# Fitting a nanobody to a GIY-YIG domain protein

The surface our binder covers centres on a short loop between two strands, flanked by helices and further loops. It belongs to the target, a GIY-YIG domain-containing protein from Pseudomonadota. The binder is a 123-residue nanobody that meets it with CDR2, CDR3 and part of its framework.

Target sequence: MFRYVVYKITFPNGKIYVGKDEGAPGHSLRYFGSWDNALVEKDFTKTDLLDLTLRKQILFESDDKLEIRRKESEFIRILQSNDPAIGYNQTHRKRAAKSPLE

Starting nanobody: QVQLVESGGGLVQAGGSLRLSCAASESISSFYLAGWFRQAPGPEREFVATINLKDGRTYYRNSVKGRFTISRDNAKNTVYLQMNNMKPEDTAVYYCAAGRGDYWLAASPSLYWGQGTQVTVSS

Structure prediction before any mutation:
């Protein structure tokens, strides 16, 4: 059973959320994340949300909370989940990329 | 190298309609997702619509739901965005995207973008 984890949630529209879980062992099996619902609700109707398929992937695990926090920040940067076009992370939210063809 | 070419943009009066096309240089059945994004004057690009190319399910930004419809034609390797009841706030450059995975990668050979087509809605 994982102690602490960094995870990725993939929403069916292709957007993602990167989070960490520093809960008790096993908490990550039932926990989906702490994204801001207001951001997600801009992209899904209530009907969509009543029948929503999410994919959760554990990206990293550790017994060290400091390492987990560093890795969460690293994966947000690498996956660009704080870009509003790509994901739902709010921390240090980026301006959208200038052009997709750069 | 996959190429995506958007067409169908232009000037339209508020309340009008446009249909955007995104032609792919290879079969769209090789992709998992296709979608449309837009970038208005200003810094932020925003998601508009997704179609899952494996099961046909669609998802929309709520500000366009009921007005815009994403669809595909596998025989023509083309993804469409039908835009009805258009509003001035829909003015943007619209980009088509296609990906081989189930999420949008910012920089990957598994994700492809078109060069964009300008849509302008006059009030």
């Amino acid at each position: 059973m994982f102690r602490y984890v960094v995870y990725k949630i993939t929403f069916p529209n292709g957007k993602i959320y990167v989070g960490k879980d520093e809960g008790a062992p096993g908490h990550s099996l039932r926990y989906f994340g702490s994204w801001d619902n207001a951001l997600v609700e801009k992209d899904f109707t209530k009907t969509d949300l009543l029948d929503l398929t999410l994919r959760k992937q554990i990206l990293f695990e550790s017994d060290d909370k400091l390492e987990i926090r560093r890795k969460e920040s690293e994966f947000i940067r690498i996956l660009q989940s704080n870009d509003p076009a790509i994901g739902y992370n709010q921390t240090h939210r980026k301006r959208a990329a200038k052009s997709p063809l750069e | 190298q996959v190429q995506l070419v958007e067409s169908g943009g232009g000037l339209v009066q508020a309340g009008g309609s446009l249909r955007l096309s995104c032609a792919a240089s290879e079969s769209i059945s090789s992709f998992y997702l296709a979608g449309w994004f837009r970038q208005a004057p200003g810094p932020e690009r925003e998601f508009v619509a997704t179609i899952n190319l494996k099961d046909g399910r669609t998802y929309y930004r709520n500000s366009v739901k009921g007005r815009f419809t994403i669809s595909r034609d596998n025989a023509k390797n083309t993804v469409y965005l039908q835009m009805n009841n258009m509003k001035p706030e829909d003015t943007a450059v619209y980009y088509c995207a296609a990906g081989r995975g189930d999420y949008w990668l910012a920089a990957s050979p598994s994700l492809y973008w078109g060069q964009g087509t300008q849509v302008t809605v006059s009030s």

Nothing here is measured; every structure and outcome is a prediction. Residues are numbered sequentially along each chain, not by an antibody scheme. Each round makes replacements in the current lead, the best binder so far, and is judged against it.

## Round 1

Problem: Is Thr50→His/Tyr59→Ile/Trp104→Phe tolerated without loss of affinity? The binder's Thr50 and Trp104 hydrogen-bond to the backbone of target Asn13, while Tyr59 rests against target Pro12, Asn13, Phe44 and Asp48.

Solution: No, predicted affinity falls sharply, and we keep the starting design. No reliable binding pose emerges. All three replacements disturb contacts with the same target loop, so we cannot single one out.

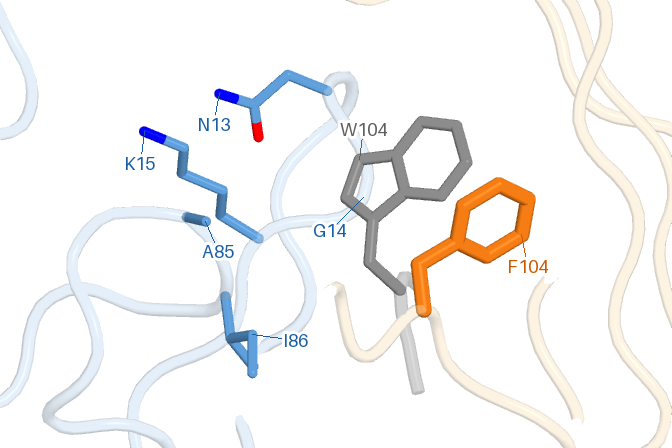
Trp104→Phe beside target Asn13, Gly14 and Lys15, with the old side chain gray, the new one orange and target residues blue. These views use one predicted model apiece and draw its polar contacts as dashes; the text follows the consensus of the predictions, so the two can differ.

## Round 2

Problem: The binder's Tyr103, in CDR3, hydrogen-bonds to target Lys8 and lies against Lys8, Gly14 and Ile16. Would Tyr103→Arg help or hurt the interaction?

Solution: It is predicted to hurt badly, and the binder's placement becomes uncertain. Arginine probably covers this patch less well than a flat ring, and it would bring positive charge close to the target's lysine.

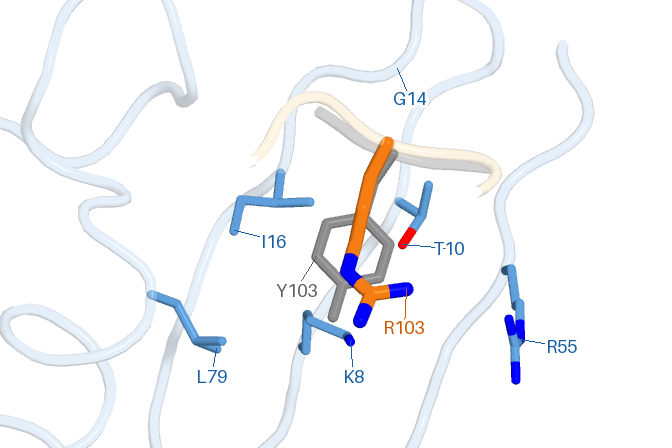
Tyr103→Arg with target Lys8, Gly14, Ile16 and Arg55.

## Round 3

Problem: Is this binder improved by Trp104→His? Besides bonding to target Asn13, this CDR3 tryptophan covers target Gly14 and Lys15 and shares a backbone-to-backbone hydrogen bond with Gly14.

Solution: It appears not; computed binding is far worse, with no dependable pose. Histidine can still donate a hydrogen bond, which suggests that the reach and breadth of the indole ring matter.

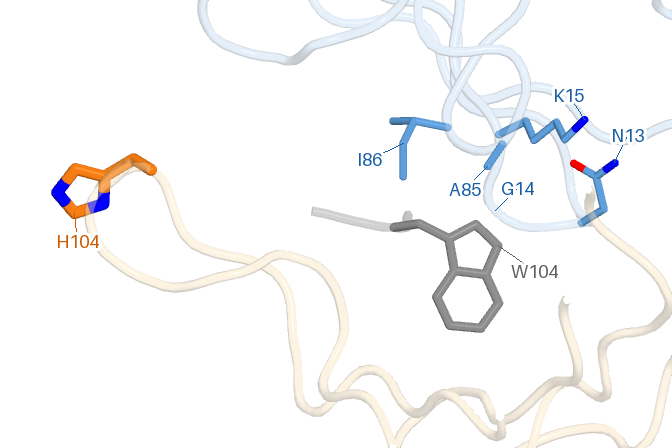
Trp104→His laid onto the lead's pose, near target Asn13, Gly14 and Lys15.

## Round 4

Problem: What would you expect from Thr50→Tyr/Arg57→Tyr/Tyr59→Leu, all in CDR2? The binder's Thr50 and Tyr59 both touch target Asn13, while Arg57 has no lasting partner.

Solution: Expect roughly unchanged binding, so the current lead stays. The modelled binder, however, adopts a different pose. Its Tyr50 hydrogen-bonds to target Glu74 and touches Phe75 and Ile78. Its Tyr57 bonds to the backbone of target Leu59 and meets Phe60, Lys71 and Phe75, while its new leucine contacts target Leu59 and Phe75. The more hydrophobic CDR2 seems to suit another patch, so the tie says little about the original site.

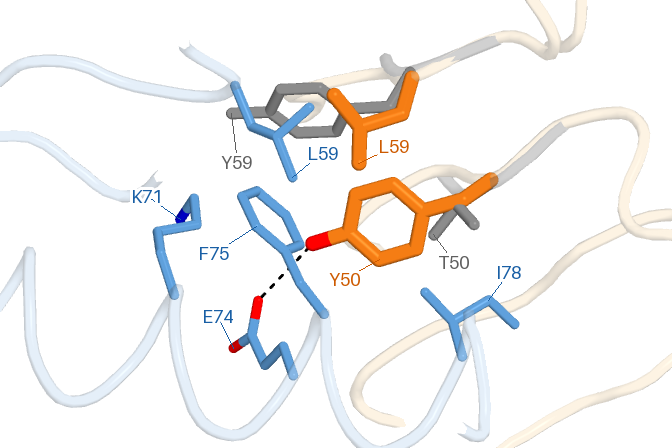
Tyr59→Leu/Thr50→Tyr near target Leu59, Glu74, Phe75 and Ile78, with the old binder laid onto the new pose.

## Round 5

Problem: What happens to binding when the binder carries Arg57→Gln? This CDR2 arginine makes no consistent contact with the target.

Solution: Binding is predicted to deteriorate. Glutamine finds no partner either. Elsewhere, the binder's Asn62 loses hydrogen bonds to the backbone of target Glu41 and Phe44, and leans against Phe44 instead. That may account for the loss, though the contacts do not show how the replacement causes it.

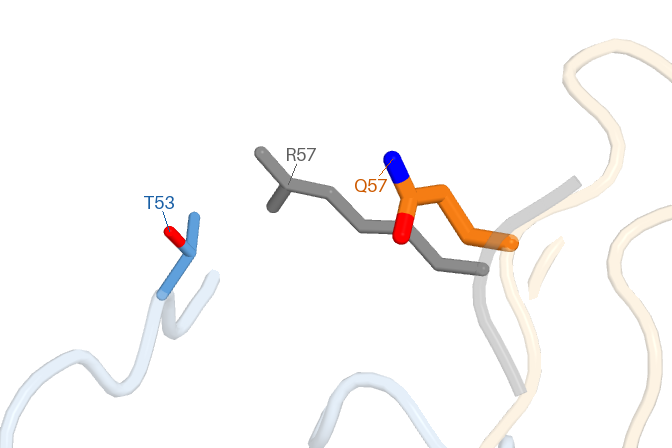
Arg57→Gln with target Thr53.

## Round 6

Problem: Is Tyr59→Ser/Asp102→His/Tyr103→Asn tolerated without loss of affinity? The binder's Asp102 forms a salt bridge with target Arg55, and the two tyrosines flank the target loop around Asn13.

Solution: No, much of the predicted affinity is lost, and no convincing complex forms. Removing two rings and a charge pair probably strips away too much, though their shares cannot be separated.

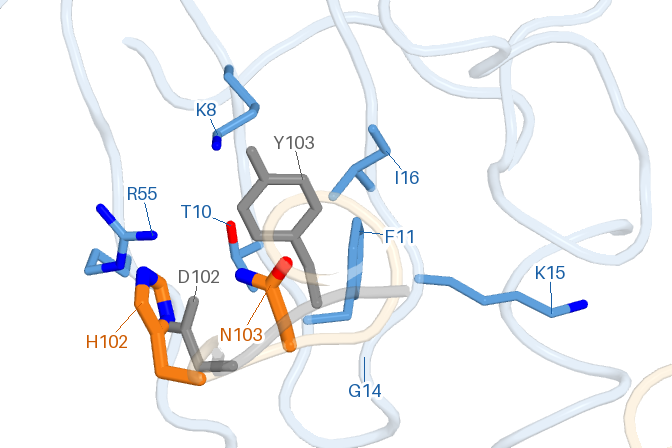
Tyr103→Asn/Asp102→His overlaid on the lead's pose, with target Lys8, Ile16 and Arg55.

## Round 7

Problem: Would Tyr59→Arg help or hurt? This CDR2 ring spans target Pro12, Asn13, Phe44 and Asp48.

Solution: It hurts, according to the prediction. Arginine keeps only target Pro12 and Phe44 and makes no salt bridge with Asp48. Framework contacts shift, and the binder's Thr50 and Asn62 lose their bonds to the backbone of target Asn13 and Phe44, respectively. A rigid ring probably seats this region better than a flexible chain.

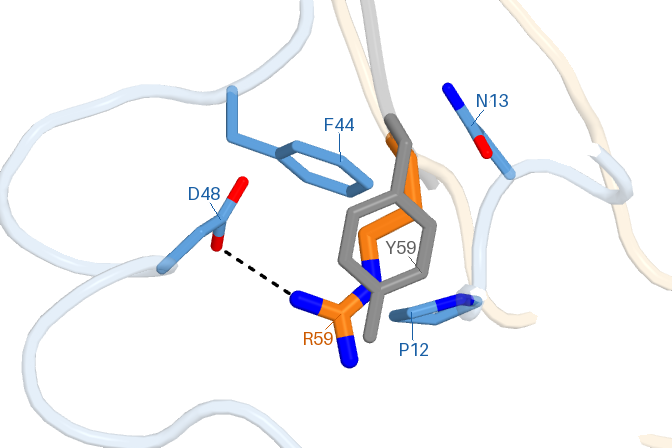
Tyr59→Arg among target Pro12, Asn13, Phe44 and Asp48.

## Round 8

Problem: Is this binder improved by Thr50→Ile/Asp102→Phe/Tyr103→Ile? The original residues make polar contacts with target Asn13, Arg55 and Lys8, respectively.

Solution: It appears not; modelled binding worsens greatly, and the pose is unresolved. None of the new side chains can form those bonds, and extra hydrophobic surface seems a poor substitute.

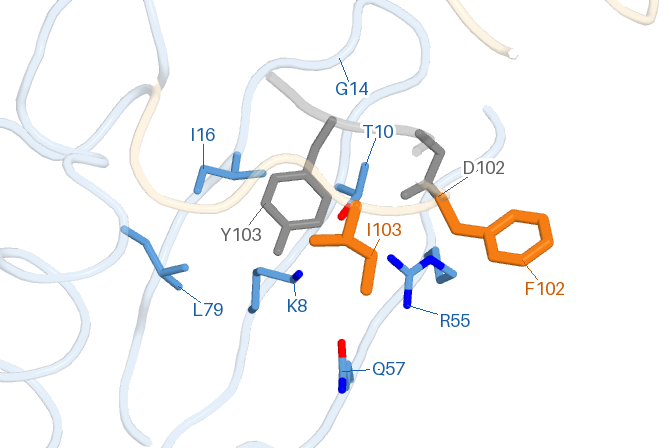
Tyr103→Ile/Asp102→Phe placed in the lead's pose, beside target Lys8, Ile16 and Arg55.

## Round 9

Problem: What would you expect from Leu33→Trp/Arg57→Thr/Ala106→Ile? Leu33 in CDR1 grazes target Gly14, Ala106 in CDR3 just reaches target Gln80, and the binder's Arg57 has no regular contact.

Solution: Expect much weaker binding. There is no trustworthy pose to inspect. Added bulk could crowd the interface, but losing the binder's Arg57 may also contribute, as in round 5.

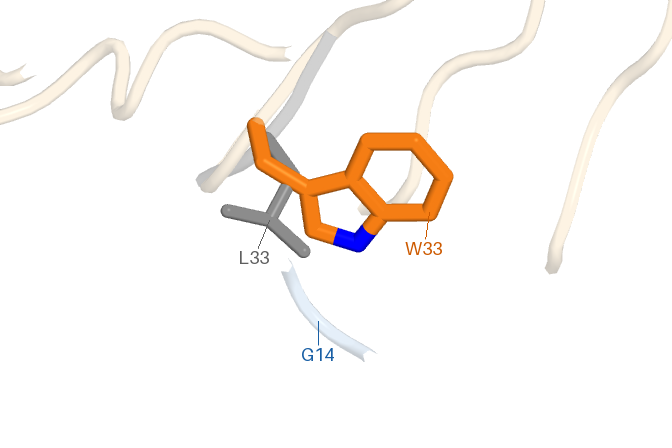
Leu33→Trp laid onto the lead's pose, next to target Gly14.

## Round 10

Problem: What happens when the binder carries only Leu33→Asn, exchanging the leucine that brushes target Gly14 for a polar residue of similar size?

Solution: Predicted binding deteriorates steeply. Asparagine still brushes Gly14, but the binder's Thr50 and Asn62 lose their bonds to target Asn13 and Phe44, and its Tyr103 leaves target Gly14. Leucine may therefore act as a support, positioning the residues that make direct contact.

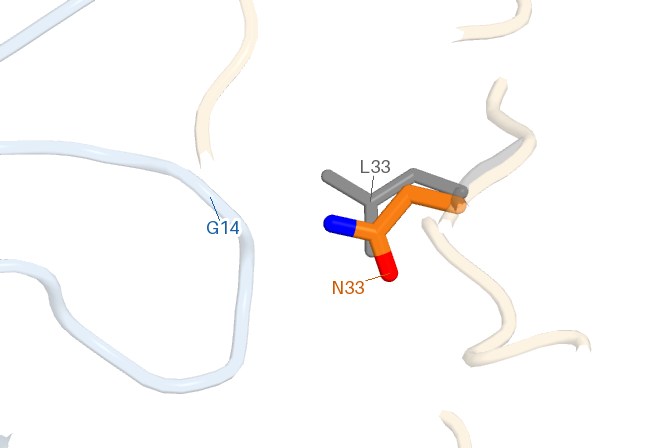
Leu33→Asn beside target Gly14.

## Round 11

Problem: Is Asp102→Arg tolerated without loss of affinity? This CDR3 aspartate pairs with Arg55 on a target strand.

Solution: No, computed affinity drops a long way, and the binder has no settled position. The likely reason is that reversing the charge turns an attraction into a repulsion between two arginines.

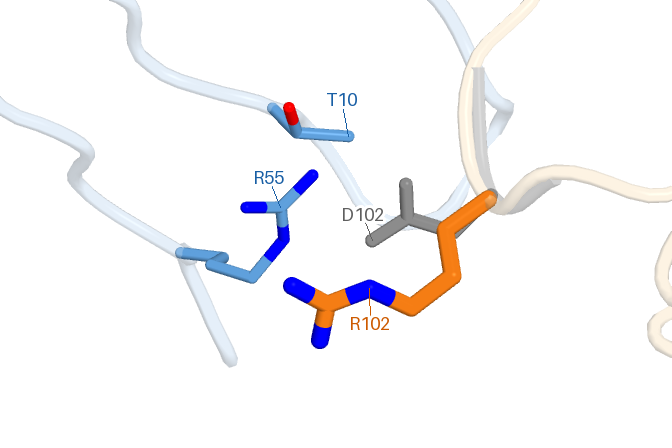
Asp102→Arg overlaid on the lead's pose, with target Thr10 and Arg55.

## Round 12

Problem: Would Arg57→Ser/Tyr59→Ile/Tyr103→Arg help or hurt? The arginine lacks a stable target contact, while the tyrosines cover patches around target Pro12 and Ile16, respectively.

Solution: It is predicted to hurt severely, leaving no credible pose. Tyr103→Arg alone does comparable harm in round 2, so we learn little about its two companions.

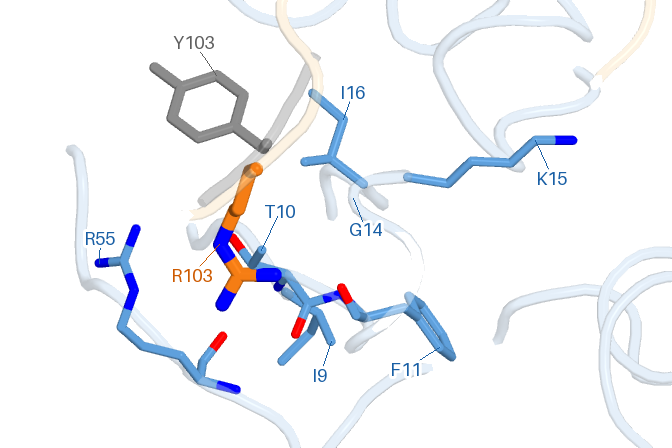
Tyr103→Arg placed in the lead's pose, near target Gly14, Ile16 and Arg55.

## Round 13

Problem: Is this binder improved by Asp102→Glu? The partner of target Arg55 keeps its charge and gains one methylene group.

Solution: It appears not; predicted binding is much worse, and the complex is poorly defined. Charge alone seems insufficient. Taken with round 11, this suggests that the salt bridge needs a carboxylate held at aspartate's shorter reach, or that aspartate also helps shape CDR3.

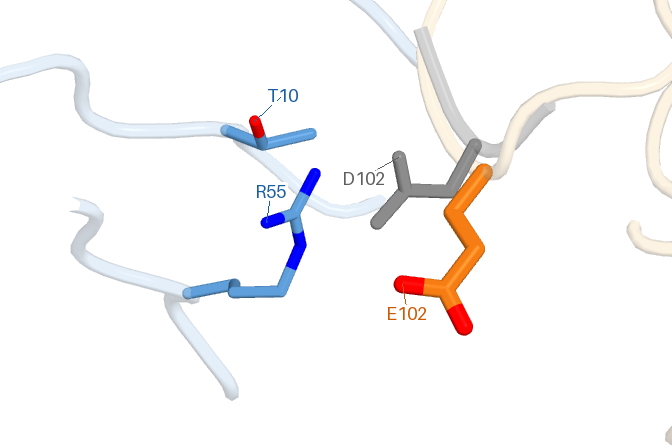
Asp102→Glu laid onto the lead's pose, beside target Thr10 and Arg55.

## Round 14

Problem: What would you expect if Trp104→Gln were applied where the binder meets target Asn13, Gly14 and Lys15?

Solution: Expect far weaker binding. The model cannot place this variant reliably. Like histidine, glutamine offers a hydrogen-bond donor but lacks the broad face that probably lets tryptophan lie close over the target's glycine.

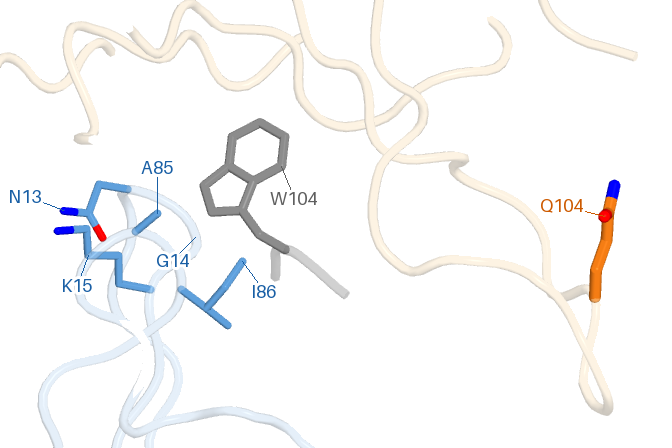
Trp104→Gln overlaid on the lead's pose, with target Asn13, Gly14 and Lys15.

## Round 15

Problem: What happens when CDR3 carries Asp102→Ala/Trp104→Tyr/Ala106→Val? The original residues pair with target Arg55, cover target Gly14 and skim target Gln80, respectively.

Solution: Modelled binding deteriorates greatly, with no clear pose. Alanine cannot make the salt bridge, and tyrosine may not reproduce the indole's fit, but this combination isolates none of the three effects.

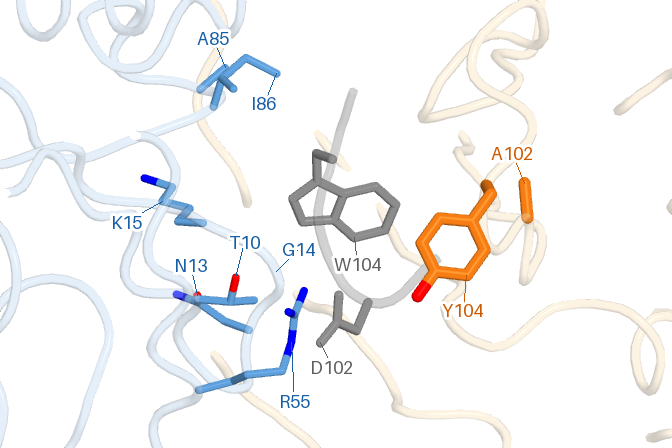
Trp104→Tyr/Asp102→Ala placed in the lead's pose, near target Asn13, Gly14 and Arg55.

## Round 16

Problem: Is Thr50→Ile tolerated on its own? This CDR2 threonine touches target Asn13 and hydrogen-bonds to its backbone.

Solution: No, the predicted loss of affinity is large, and the pose becomes doubtful. Isoleucine keeps threonine's branching but is bigger and has no hydroxyl. At this site, a small polar group probably suits the target's backbone better.

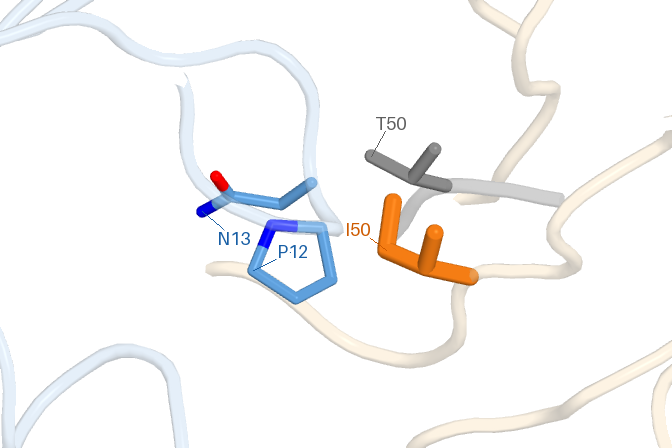
Thr50→Ile beside target Pro12 and Asn13.

## Round 17

Problem: Would Thr50→Tyr/Tyr59→Trp/Tyr103→Phe help or hurt? The first two positions meet target Asn13, and the third hydrogen-bonds to target Lys8.

Solution: It hurts heavily in the prediction, and no firm arrangement emerges. Two larger CDR2 side chains may crowd the target loop. We cannot tell whether the hydroxyl removed at binder position 103 matters.

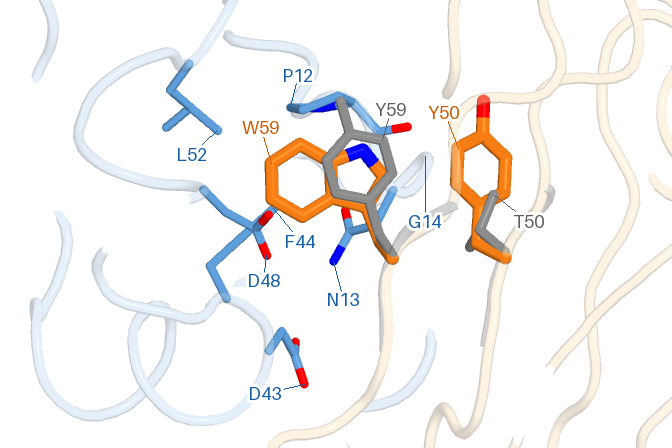
Tyr59→Trp/Thr50→Tyr laid onto the lead's pose, with target Pro12, Asn13, Phe44 and Asp48.

## Round 18

Problem: Is this binder improved by Gly99→Gln? This CDR3 glycine makes no persistent contact with the target.

Solution: It appears so; predicted binding improves, and the variant becomes the current lead. Glutamine makes no persistent contact either. The binder's Tyr59 even loses touch with target Asp48, and its Tyr103 loses the hydrogen bond to target Lys8, so both interactions seem dispensable. The contacts do not explain the gain; perhaps replacing flexible glycine steadies CDR3.

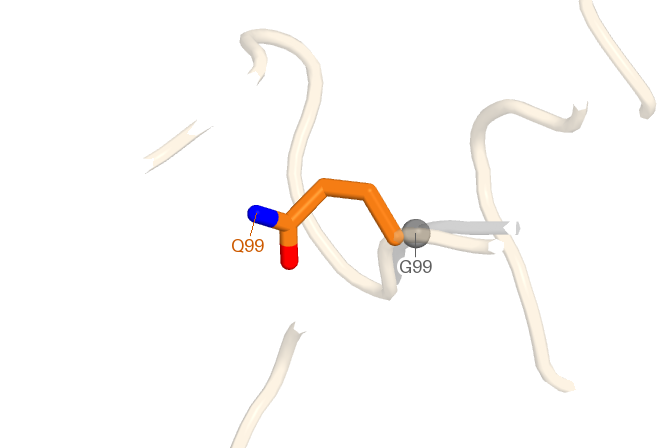
Gly99→Gln, with no target residue close enough to be drawn.

## Round 19

Problem: What would you expect from adding Lys54→Arg/Ala106→Pro/Ala107→Gly? In the current lead, Ala106 rests against target Gln80, while Lys54 in CDR2 and Ala107 in CDR3 have no regular target partners.

Solution: Expect stronger binding, probably, and all three replacements are kept. The binder's Pro106 touches target Ile86 as well as Gln80, while its Trp104 gives up a contact with Ile86. The new arginine and glycine remain without partners. Proline may add packing and stiffen the loop, but no variant separates its effect from theirs.

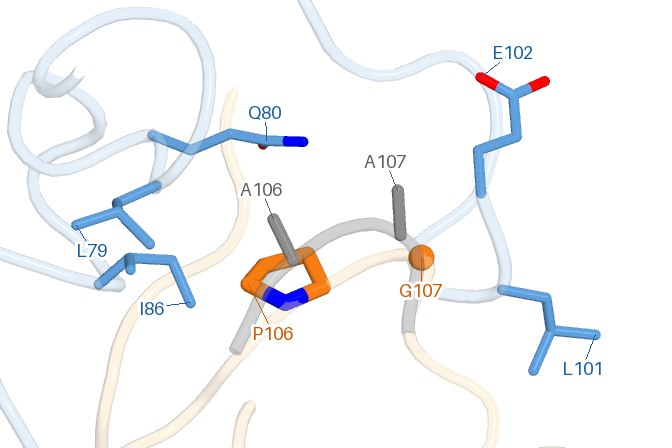
Ala106→Pro/Ala107→Gly near target Leu79, Gln80 and Ile86.

## What this target wants

The best design carries Lys54→Arg/Gly99→Gln/Ala106→Pro/Ala107→Gly. It is predicted to bind far better than the starting nanobody, and its interface is modelled with confidence.

Final sequence: QVQLVESGGGLVQAGGSLRLSCAASESISSFYLAGWFRQAPGPEREFVATINLRDGRTYYRNSVKGRFTISRDNAKNTVYLQMNNMKPEDTAVYYCAAQRGDYWLPGSPSLYWGQGTQVTVSS

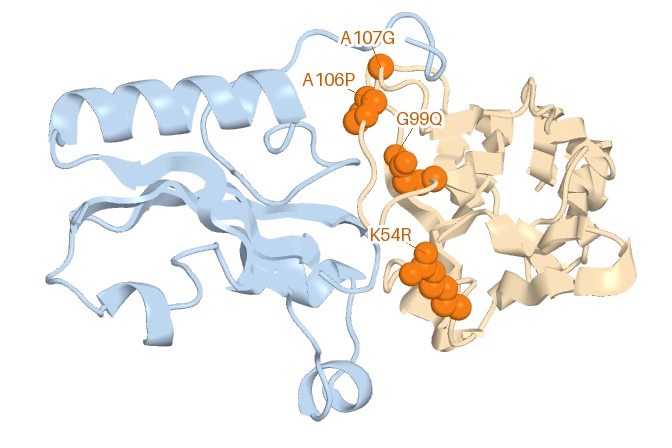
The final complex, with the target pale blue, the binder pale orange and side chains that differ from the start as orange spheres.

The predictions favor a binder that grips the target's backbone at Asn13 and Gly14, using a small hydroxyl-bearing Thr50 and a broad Trp104. They favor aromatic rings on either side: binder Tyr59 against target Pro12 and Phe44, and binder Tyr103 against target Lys8 and Ile16. Opposite target Arg55 they favor Asp102, for which even glutamate is a poor substitute.

Around this core, the final model places binder Leu105 against target Leu79 and binder Pro106 against target Gln80 and Ile86. The framework contributes too, although no round varies it: its Arg45 pairs with target Asp83, its Phe47 covers target Asn13, Lys15 and Asp43, and its Asn62 bonds to the target's backbone.

The predictions argue against arginine at binder positions 59, 102 and 103, smaller polar residues at 104, and isoleucine at 50. Binder residues with little direct contact also deserve care: Leu33 and Arg57 are best kept for this pose. The favored designs leave the core residues intact and make their changes at its edges, chiefly in CDR3.